Nanobody mutants against a flowering-plant SPT4 homolog

Target, a homolog of transcription elongation factor SPT4 from Mesangiospermae: MGSSAPPAQIPTSFGHELRACLRCRLVKTYDQFRENGCENCPFFKMDEDPERIVDCTTPNFNGIISVMDPTRSWAARWLRIGKFVPGVYTLAVSEALPDDLQALCEEERVQYAPPKRV

Starting nanobody (VHH): QVQLQESGGGLVQAGGSLRLSCAASGNISRFYRMGWYRQAPGKERELVASISSRDRTKYADSVKGRFTISRDNAKNTVYLQMNSLKPEDTAVYYCAAATARRRFSPGLSPEDVGYWGQGTQVTVSS

This is the structural model for those sequences.
């Protein structure tokens, strides 16, 4: 059993129809979320229901970074994505996960941290 | 544990209107979808209307254009405005709610709903 997680899909086009997961900040196109969901958040079931994509992701994010080995990257630790699969991530999302989906995270016993406000 | 309480049912003549209310004992913003089902005698319970936490609505074809679902988070209440009522709308109407863990899709059986109200009778006379 390998210790490394398989990487998430890599966006096929940057700057067009990209969305960021509101929980893990993974960046993919809408179609990629429809195809495979969020690789870090299978409980969102984005690949089963297109409304989940709109509910669990946002086009309003700032900055992107490609993280190929999040378990060994100090940048990934600083960005709090070290436990997530390799992929493209946003530095920040401008909105929090809505209450009903935070309740889902509680039910699934997974961590969620809202974006910090200054 | 959230409880759902329906009100507003009753007897009405065809062509009339009724407004059903579903008051929740807890914060409805934590539900992914809420809605109304109905069950006529000898028939299966069927979805009438649903509304998501983002106000996306869905209606059965038989009620489209006549019924309007809405919700008020401040009052923890979901409403069903029923206009142009017909005798075939006669049924017990049940409030239903589901968390995001359950997929609340059109055509799903009532067994996938997480929370039910006790039901309120609507009778439409000809």
């Amino acid at each position: 059993m390998g210790s490394s997680a398989p990487p998430a899909q890599i966006p096929t086009s940057f700057g067009h129809e990209l969305r960021a997961c509101l929980r893990c900040r993974l960046v993919k196109t809408y179609d990629q979320f429809r195809e495979n969901g969020c690789e870090n958040c299978p409980f969102f079931k984005m690949d089963e229901d297109p409304e989940r994509i709109v509910d669990c992701t946002t086009p309003n994010f700032n900055g992107i970074i490609s993280v190929m080995d999040p378990t060994r990257s100090w940048a990934a630790r600083w960005l709090r994505i070290g436990k997530f699969v390799p992929g493209v991530y946003t530095l920040a999302v401008s909105e929090a996960l809505p209450d009903d989906l935070q309740a889902l995270c509680e039910e699934e016993r997974v961590q969620y941290a809202p974006p910090k406000r200054v | 544990q959230v409880q759902l309480q329906e009100s507003g049912g009753g007897l009405v003549q065809a062509g009339g209107s009724l407004r059903l209310s579903c008051a929740a004992s807890g914060n409805i913003s934590r539900f992914y979808r809420m809605g109304w089902y109905r069950q006529a005698p000898g028939k299966e319970r069927e979805l009438v209307a649903s509304i998501s936490s983002r106000d996306r609505t869905k209606y059965a074809d038989s009620v489209k254009g006549r019924f309007t679902i809405s919700r008020d988070n401040a009052k923890n209440t979901v409403y069903l405005q029923m206009n142009s009522l017909k005798p075939e709308d006669t049924a017990v109407y049940y409030c239903a709610a589901a968390t995001a863990r359950r997929r609340f899709s059109p055509g799903l059986s009532p067994e996938d709903v997480g929370y039910w109200g006790q039901g309120t009778q609507v009778t439409v006379s000809s």

The site is largely helical and strongly acidic. One stretch of the target contributes Glu48, Asp49, Glu51 and Asp55, along with the basic Lys45 and Arg52. Another runs from Pro98 to Glu108, with Leu101 and Leu104 set among further carboxylates. Numbering is sequential along each chain and follows no antibody scheme.

All structures and changes in binding come from computation, not experiment. Each mutant is compared with the baseline, the best design up to that point, initially the starting nanobody.

Mutant 1. R54K, in CDR2, comes out behind in the prediction. Binder Arg54 packs against target Asp55 and Pro98 and forms salt bridges with Asp55 and Asp100. Lysine still lies against Asp55 and hydrogen-bonds to the target backbone at Val54 and Asp55, but the salt bridges and the Pro98 contact disappear. Charge alone seems insufficient without arginine's longer reach and broad guanidinium group.

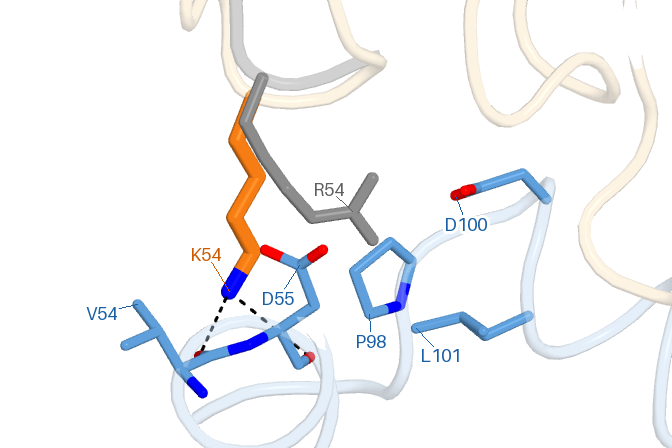
R54K near target Val54, Asp55, Pro98 and Asp100, with the old side chain gray, the new one orange and target residues blue. These views use one predicted model apiece and draw its polar contacts as dashes; the discussion ignores those that don't recur across predictions.

Mutant 2. With R101I, in CDR3, predicted affinity decreases sharply. Binder Arg101 rests on target Leu104 and Glu107 and pairs its charge with Glu108. The mutant cannot be placed reliably on the target. Isoleucine could in principle suit the leucine, but it is shorter and offers nothing to the glutamates.

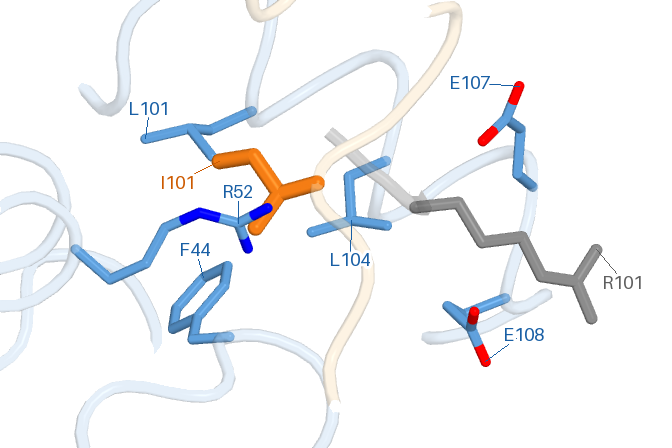
R101I laid onto the baseline pose, with target Leu104, Glu107 and Glu108.

Mutant 3. Predicted affinity is far lower for Y32E, in CDR1. Binder Tyr32 hydrogen-bonds to target Arg52 and Asp55 and packs against those residues and Leu101. No dependable binding mode emerges with glutamate, which probably suffers both from losing the ring and from bringing negative charge toward Asp55.

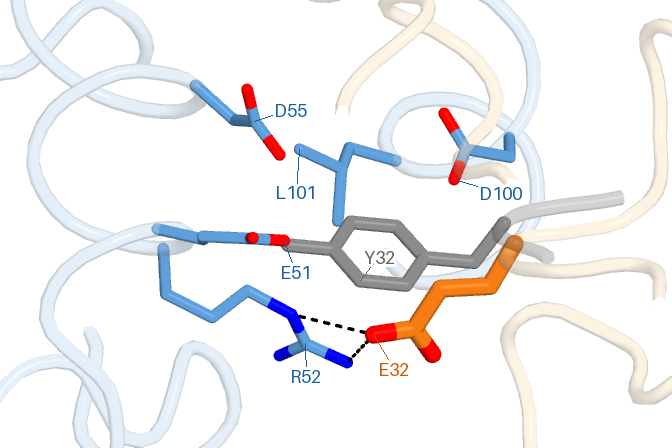
Y32E among target Glu51, Arg52, Asp55, Asp100 and Leu101.

Mutant 4. R101N comes out far behind in the prediction, with no trustworthy model of the complex. Asparagine is polar, but it is neutral and probably too short to lie along target Leu104 and reach Glu108. Together with isoleucine, it suggests that this CDR3 position needs length, positive charge or both.

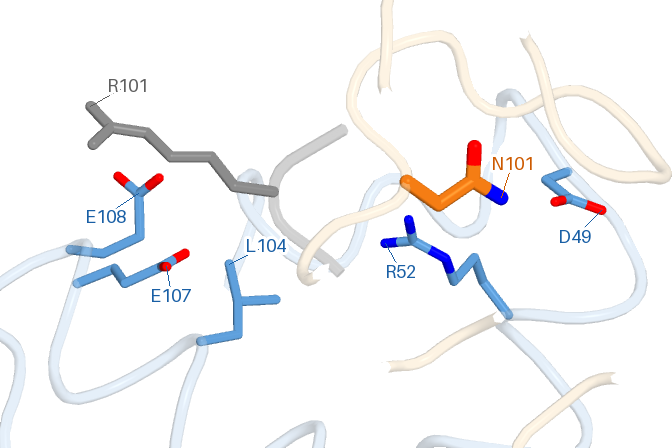
R101N superimposed on the baseline pose, with target Leu104, Glu107 and Glu108.

Mutant 5. The modelled interface deteriorates badly with A100E, in CDR3. Binder Ala100 sits against target Leu104 while its backbone hydrogen-bonds to Arg52. The mutant's orientation is unresolved. A larger, charged side chain plausibly crowds this close contact and is repelled by the surrounding acids.

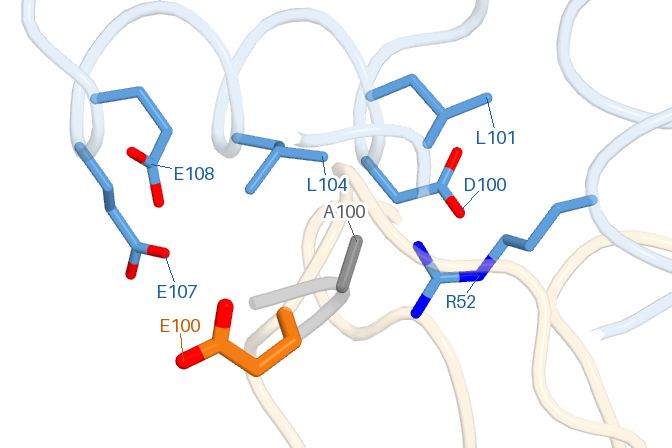
A100E placed on the baseline pose, with target Arg52, Asp100, Leu104 and Glu107.

Mutant 6. Y32V lowers predicted affinity steeply and yields no reliable placement. Valine adds no charge, so repulsion cannot account for every loss at this CDR1 position. Its short, nonpolar side chain cannot reproduce tyrosine's hydrogen bonds to target Arg52 and Asp55, and it probably falls short of Leu101.

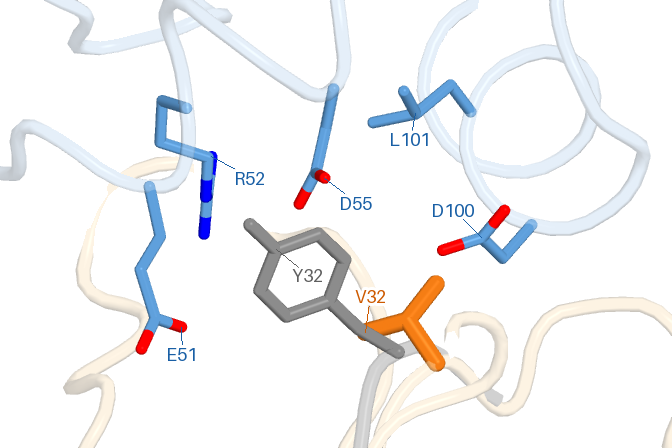
Y32V overlaid on the baseline pose, with target Arg52, Asp55 and Leu101.

Mutant 7. For F31Y, in CDR1, predicted affinity is much lower. Binder Phe31 only grazes target Asp100, yet adding a hydroxyl leaves the complex without a credible model. That marginal contact does not explain so large a loss.

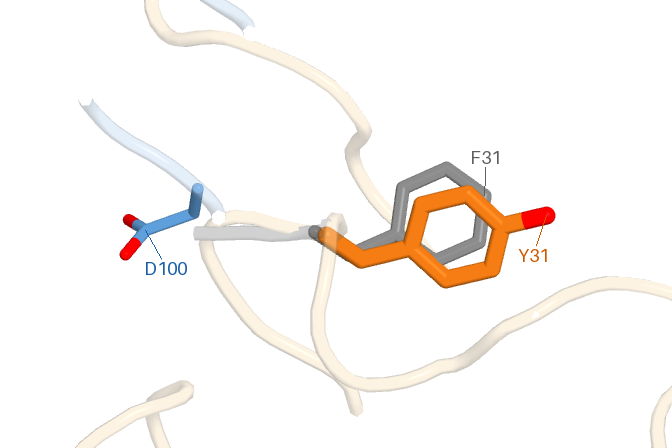
F31Y beside target Asp100.

Mutant 8. S53R, in CDR2, falls far behind in the prediction. Binder Ser53 hydrogen-bonds to target Asp100. Arginine would seem a natural partner for that carboxylate, but the mutant finds no convincing position on the target. The space may accommodate only a small side chain.

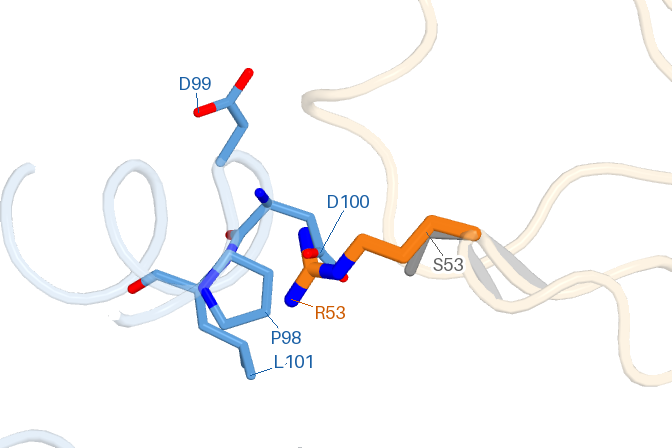
S53R laid onto the baseline pose, with target Pro98, Asp99, Asp100 and Leu101.

Mutant 9. Predicted affinity also decreases greatly with S53D, and the binding mode is uncertain. Aspartate is much smaller than arginine, but it replaces a hydrogen-bond donor with a negative charge facing target Asp100. Serine appears to suit this spot by being both compact and able to donate.

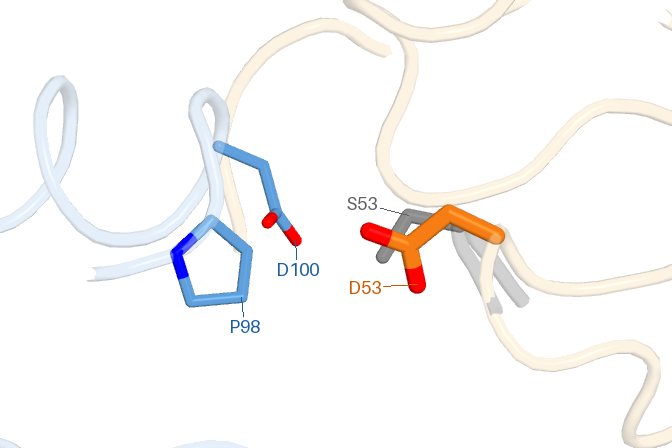
S53D near target Pro98 and Asp100.

Mutant 10. A100P comes out behind in the prediction, though by less than A100E. It too lacks a dependable model. Proline is nonpolar, but its ring adds bulk and constrains the CDR3 backbone, which may disturb the hydrogen bond to target Arg52 and the fit against Leu104.

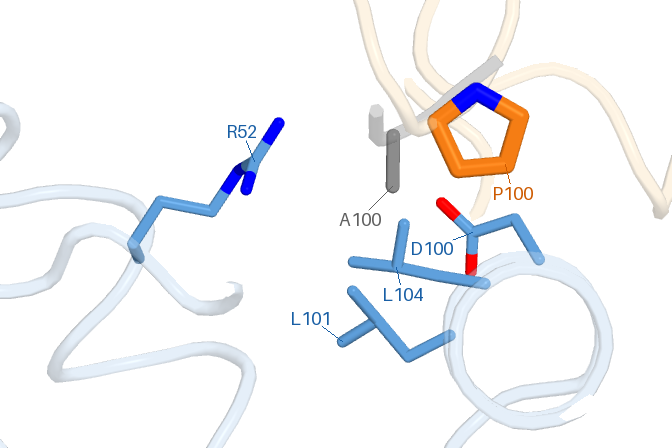
A100P with target Arg52, Asp100, Leu101 and Leu104.

Mutant 11. With R103N, in CDR3, predicted affinity increases. Binder Arg103 forms a salt bridge with target Glu48, whereas asparagine merely brushes that residue. The contacts do not explain the gain, although they show that this salt bridge is dispensable in the model. R103N is carried forward as the baseline.

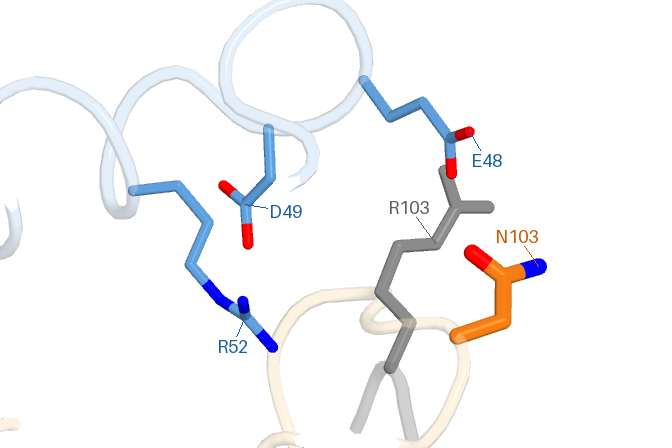
R103N near target Glu48, Asp49 and Arg52.

Mutant 12. The modelled interface improves when Y32R is added in CDR1. Tyrosine's hydrogen bonds and packing give way to salt bridges with target Asp55 and Asp100, which apparently outweigh the new arginine's proximity to the like-charged target Arg52. Tyrosine and arginine are both long and can donate hydrogen bonds to Asp55, unlike glutamate or valine.

Other contacts shift as well. Binder Ser53 now packs against target Asp100, the backbone of binder Asn103 hydrogen-bonds to target Arg52, and binder Phe104 meets target Lys45. Binder Arg54 releases target Pro98 and Asp100, and binder Thr99 loses its hydrogen bond to target Glu107. The baseline becomes Y32R+R103N.

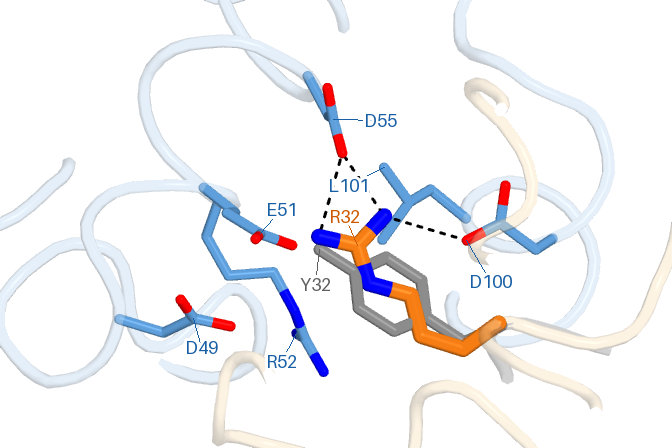
Y32R among target Arg52, Asp55, Asp100 and Leu101.

Mutant 13. A100E, applied to this baseline, again leaves predicted affinity far lower and the complex poorly defined. The changes elsewhere do not rescue it, consistent with a local need for a small, uncharged CDR3 residue against target Leu104.

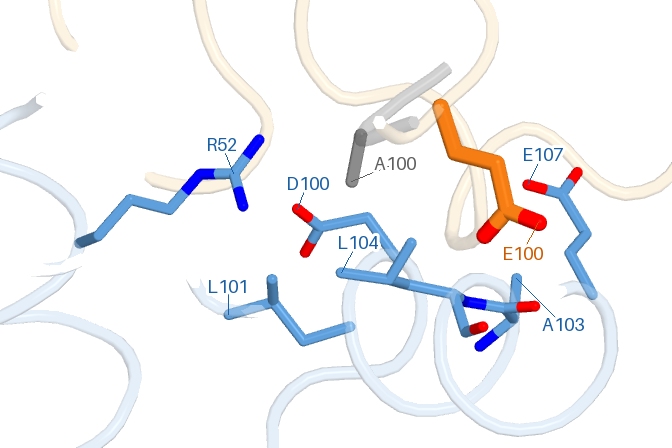
A100E superimposed on the baseline pose, with target Arg52, Asp100, Leu104 and Glu107.

Mutant 14. F104Y, in CDR3, leaves predicted affinity essentially unchanged. Binder Phe104 packs against target Lys45 and Arg52, while tyrosine keeps only the Lys45 contact. Either ring seems able to lie against the lysine, and the hydroxyl gains no evident partner. The baseline retains phenylalanine.

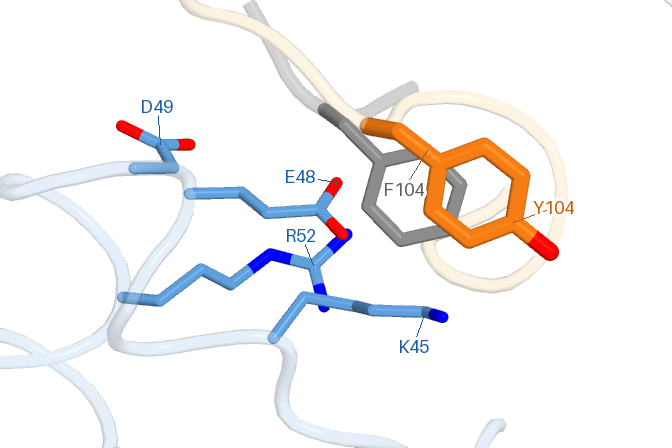
F104Y with target Lys45, Glu48, Asp49 and Arg52.

Mutant 15. R32V comes out far behind in the prediction, with no reliable binding mode. Valine cannot form binder Arg32's salt bridges to target Asp55 and Asp100. It fares as poorly here as it does in place of tyrosine, supporting a need for reach and hydrogen-bond donors at this CDR1 position.

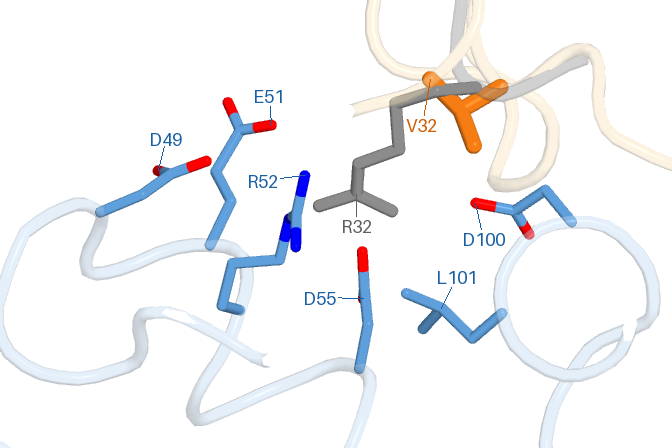
R32V overlaid on the baseline pose, with target Arg52, Asp55 and Asp100.

The best design overall is Y32R+R103N. Its predicted affinity is far higher than that of the starting nanobody, and its interface is modelled with moderate confidence.

Final sequence: QVQLQESGGGLVQAGGSLRLSCAASGNISRFRRMGWYRQAPGKERELVASISSRDRTKYADSVKGRFTISRDNAKNTVYLQMNSLKPEDTAVYYCAAATARRNFSPGLSPEDVGYWGQGTQVTVSS

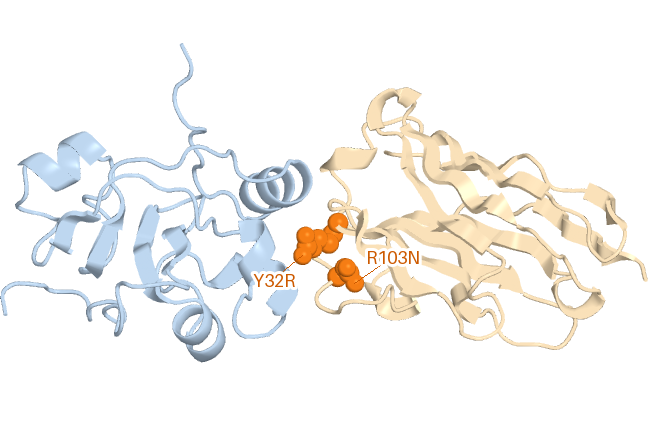
The final complex, with the target pale blue, the binder pale orange and the side chains changed by Y32R+R103N as orange spheres.

The predictions favor long, basic side chains aimed at particular target carboxylates: binder Arg32 at Asp55 and Asp100, Arg54 at Asp55, and Arg101 along Leu104 to Glu108. Binder Arg30 pairs with target Glu106, Arg33 with Glu51, and Arg56 with Glu51 and Asp55, while Ser29 hydrogen-bonds to Asp99 and Asp100, though these positions are untested. Where the chains appear to fit closely, small residues are preferred, with binder Ser53 donating to target Asp100 and Ala100 against target Leu104. Either phenylalanine or tyrosine serves at binder position 104, against target Lys45.

The models disfavor acidic residues at binder positions 32, 53 and 100, short side chains at 32 and 101, lysine at 54, proline at 100 and tyrosine at 31. Even on this acidic surface, positive charge must be placed selectively: serine is preferred to arginine at binder position 53, and neutral asparagine to arginine at 103.